# Reading a minibinder's interface with the von Hippel-Lindau beta domain

## The starting design

The starting design was a helical minibinder of 78 residues, set against the beta domain of a von Hippel-Lindau tumour suppressor protein. Nothing was assayed: every structure and effect on binding here was a model's prediction.

Target: MPQDGEPGPTLPLVRSLNSRIPVSAVFCNCTARVVRPLWVDFNGEPRPYHDLQPGTGRKMCTFVGHPWLFRDAETNDPMKVNSKDLFLPTPAASGNPTMAKITLPVYTLKDRALQ

Starting binder: QSLRRMLSEMSEEELEDNFRMMFPIAEYAGFSRRQLRRLRRLMRRVIRAARRGRISAAIDSLVRFWNRARDAADRAQQ

Predicted starting complex, target first:
């Protein structure tokens, strides 16, 4: 890994861009788990933010081009957000906040067999 | 445009999270050491004002500074 501070082809594809386009968002924990939001910074590193208790929401002023992901705060298991792995903020046309609905991943037949 | 409105409706915990995100953005945008010190001071003022239930003036000061500092940083990159 380069450690001399040079940007280049080694930058992760998933990272925040230097955008000024604000997005008013609400992170909605629609699970029975405690959820940890992670902001993917300019170097592609996930940074943790305050945990979301089950059934609660968190207002977040973020930006277009700033990815977020969400994990179970206890197990580090990945969560879905709007049925996807990443929340990519986009302004709502109405000026209302953009909803980031956090849910559990869909379990497969493999998961059921283990029970 | 709606930053002031968004911040005005936030709890103390929400403000803390948002400030934790805004600071790396300011650093990446190239704010000077003086600008970063002022940003931190304005953020602390908002948190203190939120605890007292009177945050409007503190938020206005923060938002005006943020917008001017971001505009200046953007012009320097052109």

The binder's helix 2 lay across the target's strands. Its Glu13, Glu14 and Asp17 gathered around target Arg58, its Asn18 hydrogen-bonded to the backbone of target Lys59 and Cys61, and its Met21 rested among target Trp39, Tyr49, Met60, Phe63 and Trp68. Helix 1 touched one edge of the site, while helix 4 reached target Arg20.

Each round made substitutions in the incumbent, the best binder so far, and was judged against it.

## The target's Arg58 strand

Round 1 tried Met10Phe/Glu14Gln, and my read of the prediction was a large loss in affinity. Binder Met10 had packed along target Lys59 to Cys61, while Glu14 lay against target Arg58 and hydrogen-bonded to the Lys59 backbone. The variant could not be placed reliably. A rigid ring or the missing charge might have been responsible.

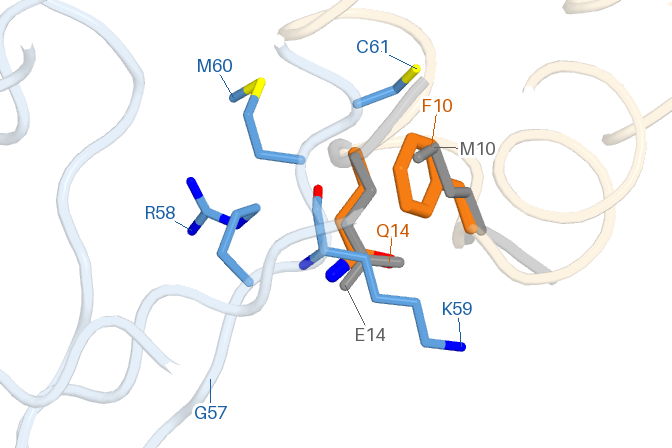
Met10Phe/Glu14Gln overlaid on the earlier pose by target Gly57 to Cys61, with old side chains gray, new ones orange and target residues blue. Dashes in these pictures mark polar contacts in a single prediction; the text counts only contacts that most of the models share.

In round 2, Glu13Ala/Asn67Met was predicted to weaken binding greatly. Binder Glu13 had formed a salt bridge with target Arg58, whereas Asn67 only grazed target Arg20. No dependable pose emerged. Losing the bridge was the more obvious suspect, but neither substitution was tested alone.

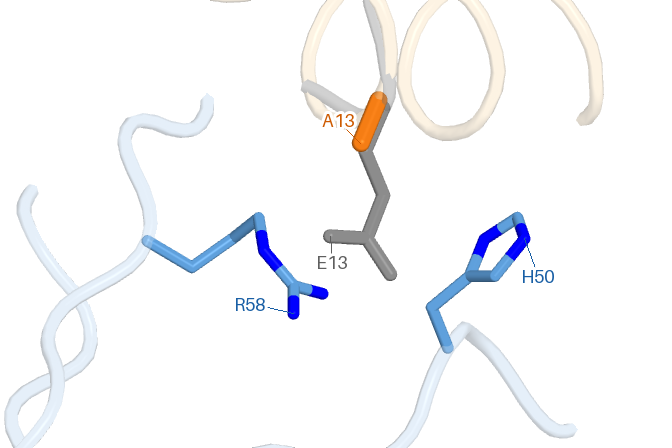
Glu13Ala overlaid on the earlier pose, near target His50 and Arg58.

## The target's Phe42 and Arg20 loops

Round 3 paired Ala29Pro with the target, and the prediction was favorable. In the binder's loop after helix 2, alanine had made no lasting contact, but proline packed against target Phe42. The pose shifted, bringing binder Glu16 onto target His50 and loosening helix 1's hold. Proline may have both stiffened the loop and offered the aromatic ring a nonpolar partner. This variant became the incumbent.

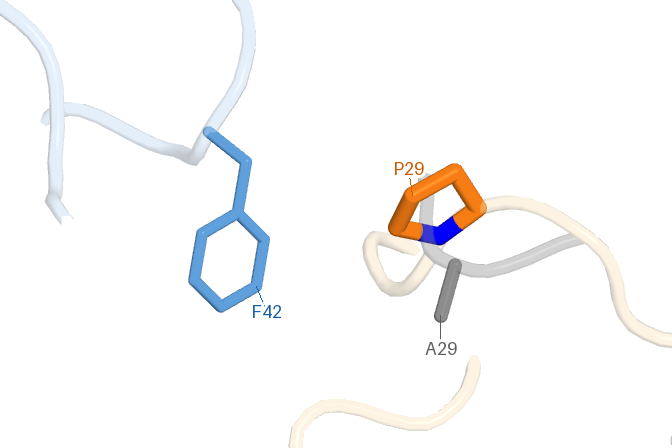
Ala29Pro beside target Phe42, with the old binder overlaid on the new pose.

Arg70Thr, in round 4, appeared in the model to impair binding severely. Arg70, on the binder's helix 4, had sat near the like-charged target Arg20, and threonine made no persistent contact. Relieving that apparent repulsion might have been expected to help. Binder Met22 did lose a backbone hydrogen bond to target Arg20, but the contacts did not clearly explain so large a setback.

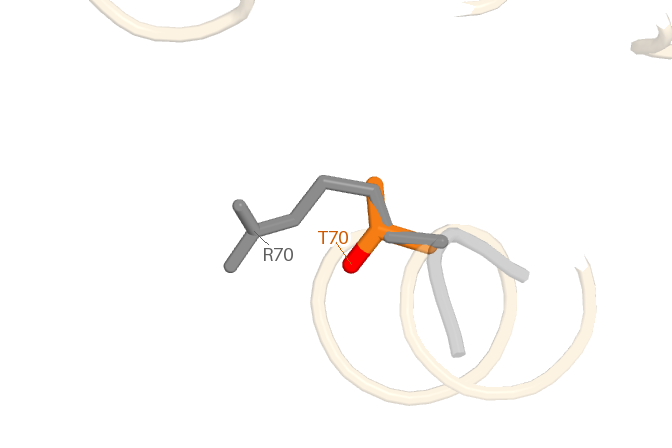
Arg70Thr, with the old binder overlaid on the new pose and no target residue close enough to draw.

## The central face of helix 2

My read on round 5, Arg20Glu/Met21Phe, was a predicted loss in affinity. Binder Arg20 had hydrogen-bonded to the backbone of target Pro48 and packed on Tyr49; glutamate instead hydrogen-bonded to Tyr49. Phenylalanine kept much of Met21's hydrophobic seat but lost target Thr62 and His66. Flexible methionine may have fitted better, though the two effects were entangled.

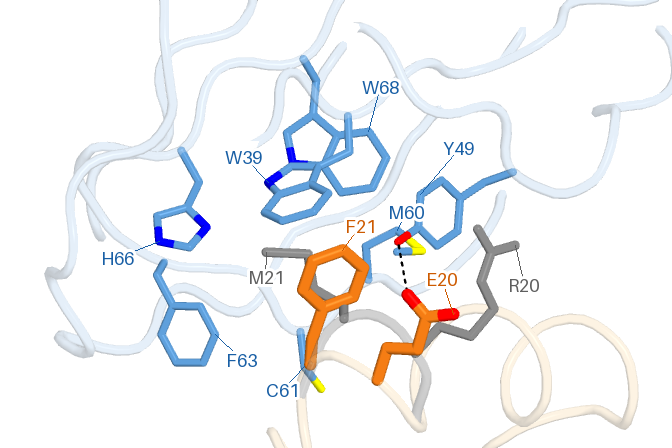
Arg20Glu/Met21Phe among target Trp39, Tyr49, Met60, Phe63, His66 and Trp68.

The computation for round 6 predicted that Glu16Asn/Met22Phe would weaken binding sharply. Binder Glu16 had packed on and hydrogen-bonded to target His50, and Met22's backbone had bonded to target Arg20. The variant's placement was uncertain. Asparagine might have fallen short of the histidine, or phenylalanine might have crowded the interface.

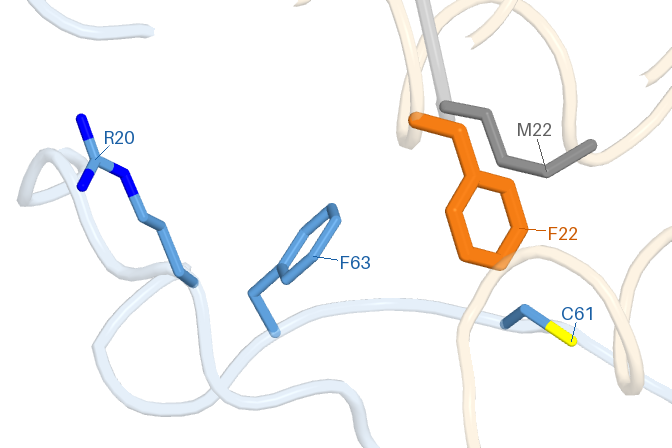
Met22Phe near target Arg20, Cys61 and Phe63.

For Asn18Val in round 7, the predicted effect was strongly unfavorable. Binder Asn18 had hydrogen-bonded to the backbone of target Lys59 and Cys61, and with valine no convincing pose was found. Valine's branched, nonpolar side chain cannot form hydrogen bonds, so it probably left the strand's polar groups without a partner.

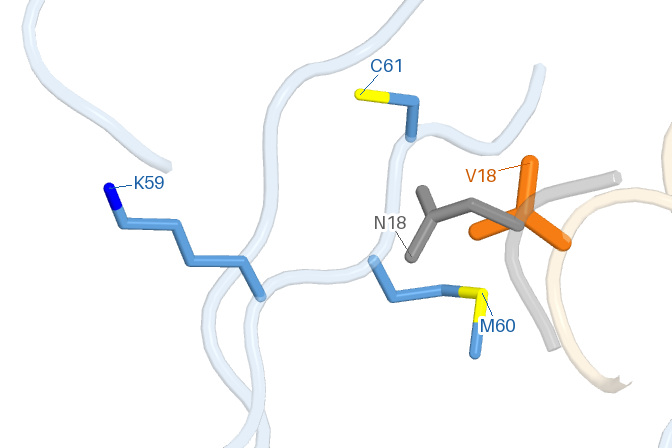
Asn18Val overlaid on the earlier pose, beside target Lys59, Met60 and Cys61.

Round 8's Glu13Ala/Asp17Gly appeared to impair modelled binding badly. Both binder acids had formed salt bridges with target Arg58, and Asp17 also hydrogen-bonded to the side chain and backbone of target His50. The variant found no reliable seat. It had shed both charges and gained a helix-weakening glycine, any of which could have mattered.

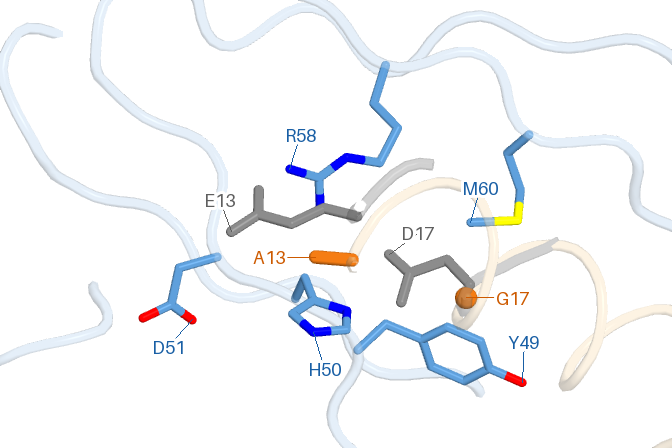
Glu13Ala/Asp17Gly overlaid on the earlier pose, near target Tyr49, His50, Asp51, Arg58 and Met60.

In round 9, I read Glu14Asp as a large predicted loss in affinity. Binder Glu14 had lain against target Arg58 and reached the Lys59 backbone, whereas aspartate gave no trustworthy pose. The charge was unchanged and the side chain only one methylene shorter, which suggested that reach mattered here.

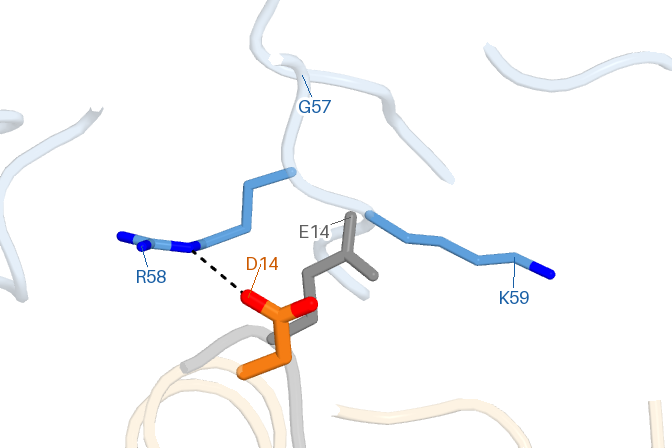
Glu14Asp beside target Gly57, Arg58 and Lys59.

Round 10's Arg20His/Glu27Val was predicted to weaken binding. Histidine still packed on target Tyr49 but lacked the arginine's hydrogen bond to Pro48. Valine gave up binder Glu27's packing on target Trp39, Asp41 and Arg47. The pose also moved, separating binder Glu16 from target His50. Either substitution could have contributed.

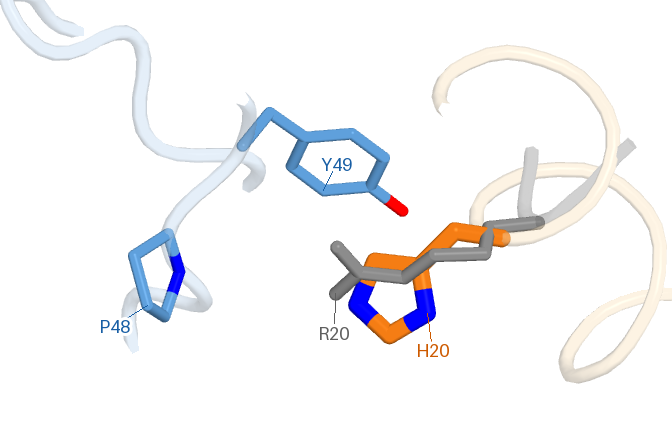
Arg20His beside target Pro48 and Tyr49.

Round 11 set Arg20Glu alone against the target, with an unfavorable prediction. Glutamate only brushed target Tyr49 and His50, and the pose shifted. This substitution could therefore have accounted for round 5 without any harm from Phe21. All the replacements for binder Arg20 lost the bond to target Pro48, suggesting that a long hydrogen-bond donor suited the position.

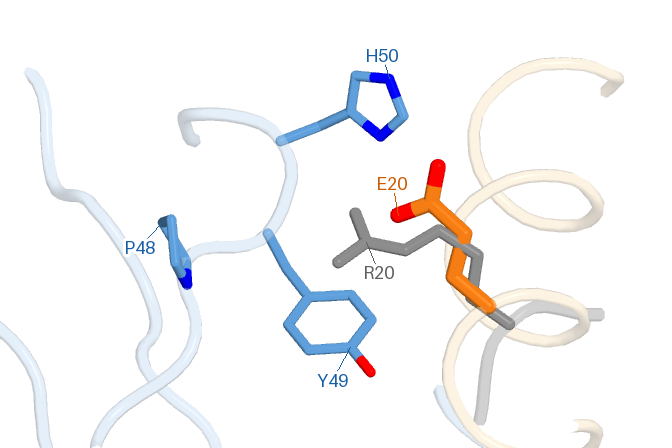
Arg20Glu near target Pro48, Tyr49 and His50.

## Along helices 2 and 4

Pro24Ala/Tyr28Asn, in round 12, appeared to improve predicted binding. Alanine kept binder Pro24's contact with target Trp39 but not with Phe42, while asparagine touched Phe42 as the tyrosine had. Farther along, binder Glu9 and Met10 regained contact with target Lys59. Removing a proline from within helix 2 may have relaxed it, but neither substitution could be credited separately. The pair joined Pro29 in the new incumbent.

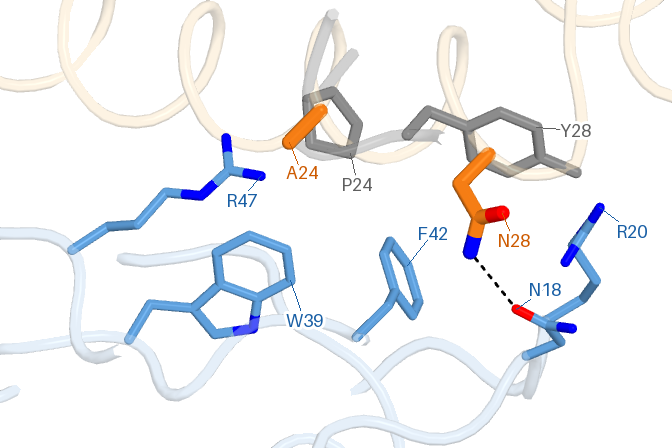
Pro24Ala/Tyr28Asn near target Asn18, Arg20, Trp39, Phe42 and Arg47.

My read on round 13, Glu14Asp/Asp74Pro, was a steep fall in predicted affinity. Binder Asp14 formed a salt bridge with target Arg58 but lost the bond to the Lys59 backbone, consistent with the reach problem inferred in round 9. Proline removed binder Asp74's salt bridge with target Arg20 and may also have distorted helix 4.

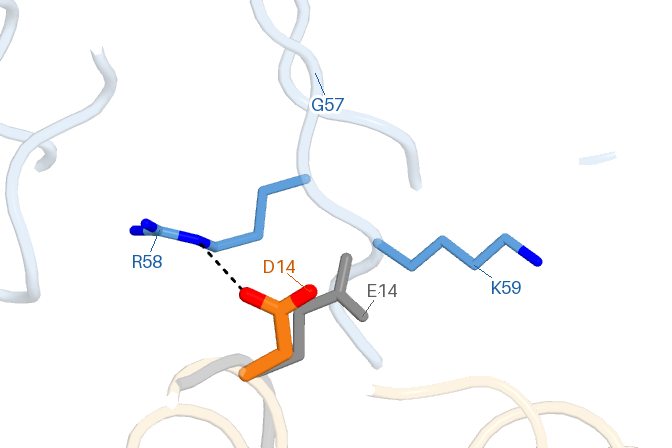
Glu14Asp alongside target Gly57, Arg58 and Lys59.

In round 14, Asp17Pro was predicted to weaken binding drastically. Binder Asp17 had linked target His50 and Arg58 while packing on Tyr49, and without it the complex could not be modelled with confidence. Like the glycine in round 8, proline removed the carboxylate and was poorly suited to a helix, so lost contacts and disturbed structure were both plausible causes.

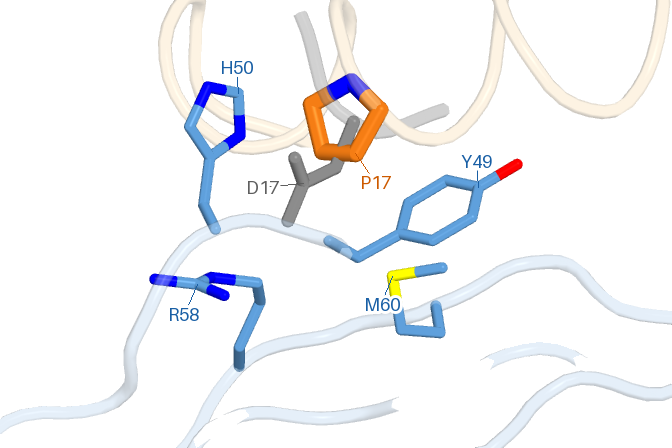
Asp17Pro near target Tyr49, His50, Arg58 and Met60.

For round 15, Ile59Glu was computed to be highly unfavorable. Neither side chain at this position in the binder's helix 4 made lasting contact with the target, and the minor packing losses elsewhere explained little. Replacing a hydrophobic residue with a charge may have disturbed the binder's own fold.

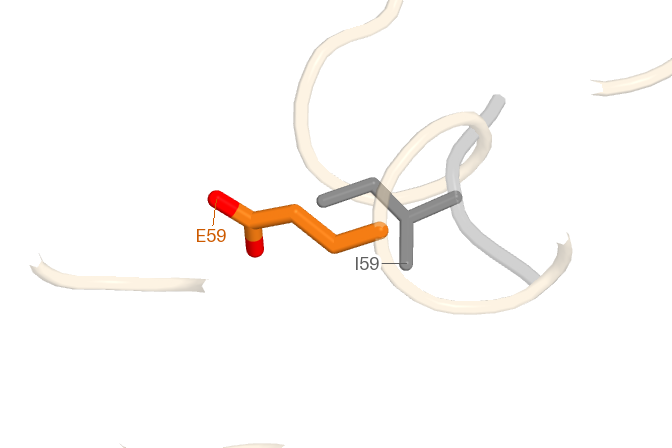
Ile59Glu, with no target residue near enough to draw.

Asn18Ser, in round 16, appeared to improve binding in the model. Serine gave up the hydrogen bond to target Lys59 but kept the one to the Cys61 backbone and packed on that residue. Binder Met6 gained contact with target Pro22 and Val23, and Met10 with target Met60. Considered alongside valine, this suggested that the position needed a hydrogen-bonding group, and that a smaller one let the binder settle closer. Ser18 was carried forward.

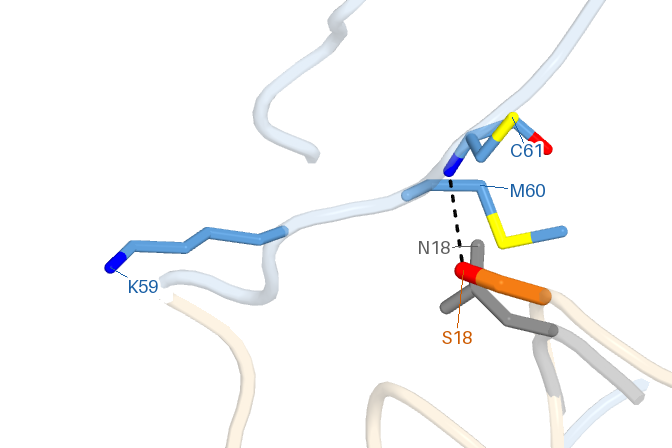
Asn18Ser beside target Lys59, Met60 and Cys61.

## What the target wanted

The best design overall carried Asn18Ser/Pro24Ala/Tyr28Asn/Ala29Pro. It was predicted to bind far better than the start, with a confidently modelled interface.

Final binder: QSLRRMLSEMSEEELEDSFRMMFAIAENPGFSRRQLRRLRRLMRRVIRAARRGRISAAIDSLVRFWNRARDAADRAQQ

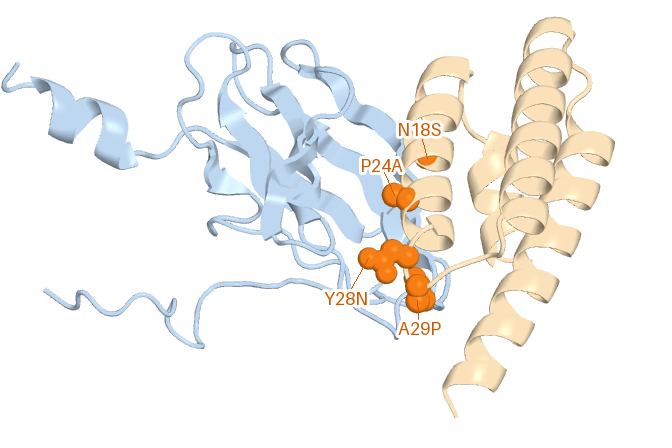
The final complex, with the target pale blue, the binder pale orange and side chains that differ from the start as orange spheres.

The predictions favored an interface carried by helix 2. Facing target His50, Arg58 and Lys59, they favored acids at binder positions 13, 14 and 17, with glutamate's full length at 14, although Glu13 was never tested alone. A small polar residue at 18 suited the target's Cys61 backbone, and arginine at 20 suited Pro48 and Tyr49.

Binder Met21 and Ile25 covered the target's aromatic patch, while Met6 and Met10 lined the strand edge. Toward target Trp39 and Phe42, the predictions favored Pro29 and the Ala24/Asn28 pair. On helix 4, they favored keeping Ile59 and Arg70, and Asp74 retained its salt bridge with target Arg20.

They argued against shortening binder Glu14, putting proline at 17, valine at 18 or an acid at 20, and assuming that a residue was dispensable because its target contacts looked absent or unhelpful.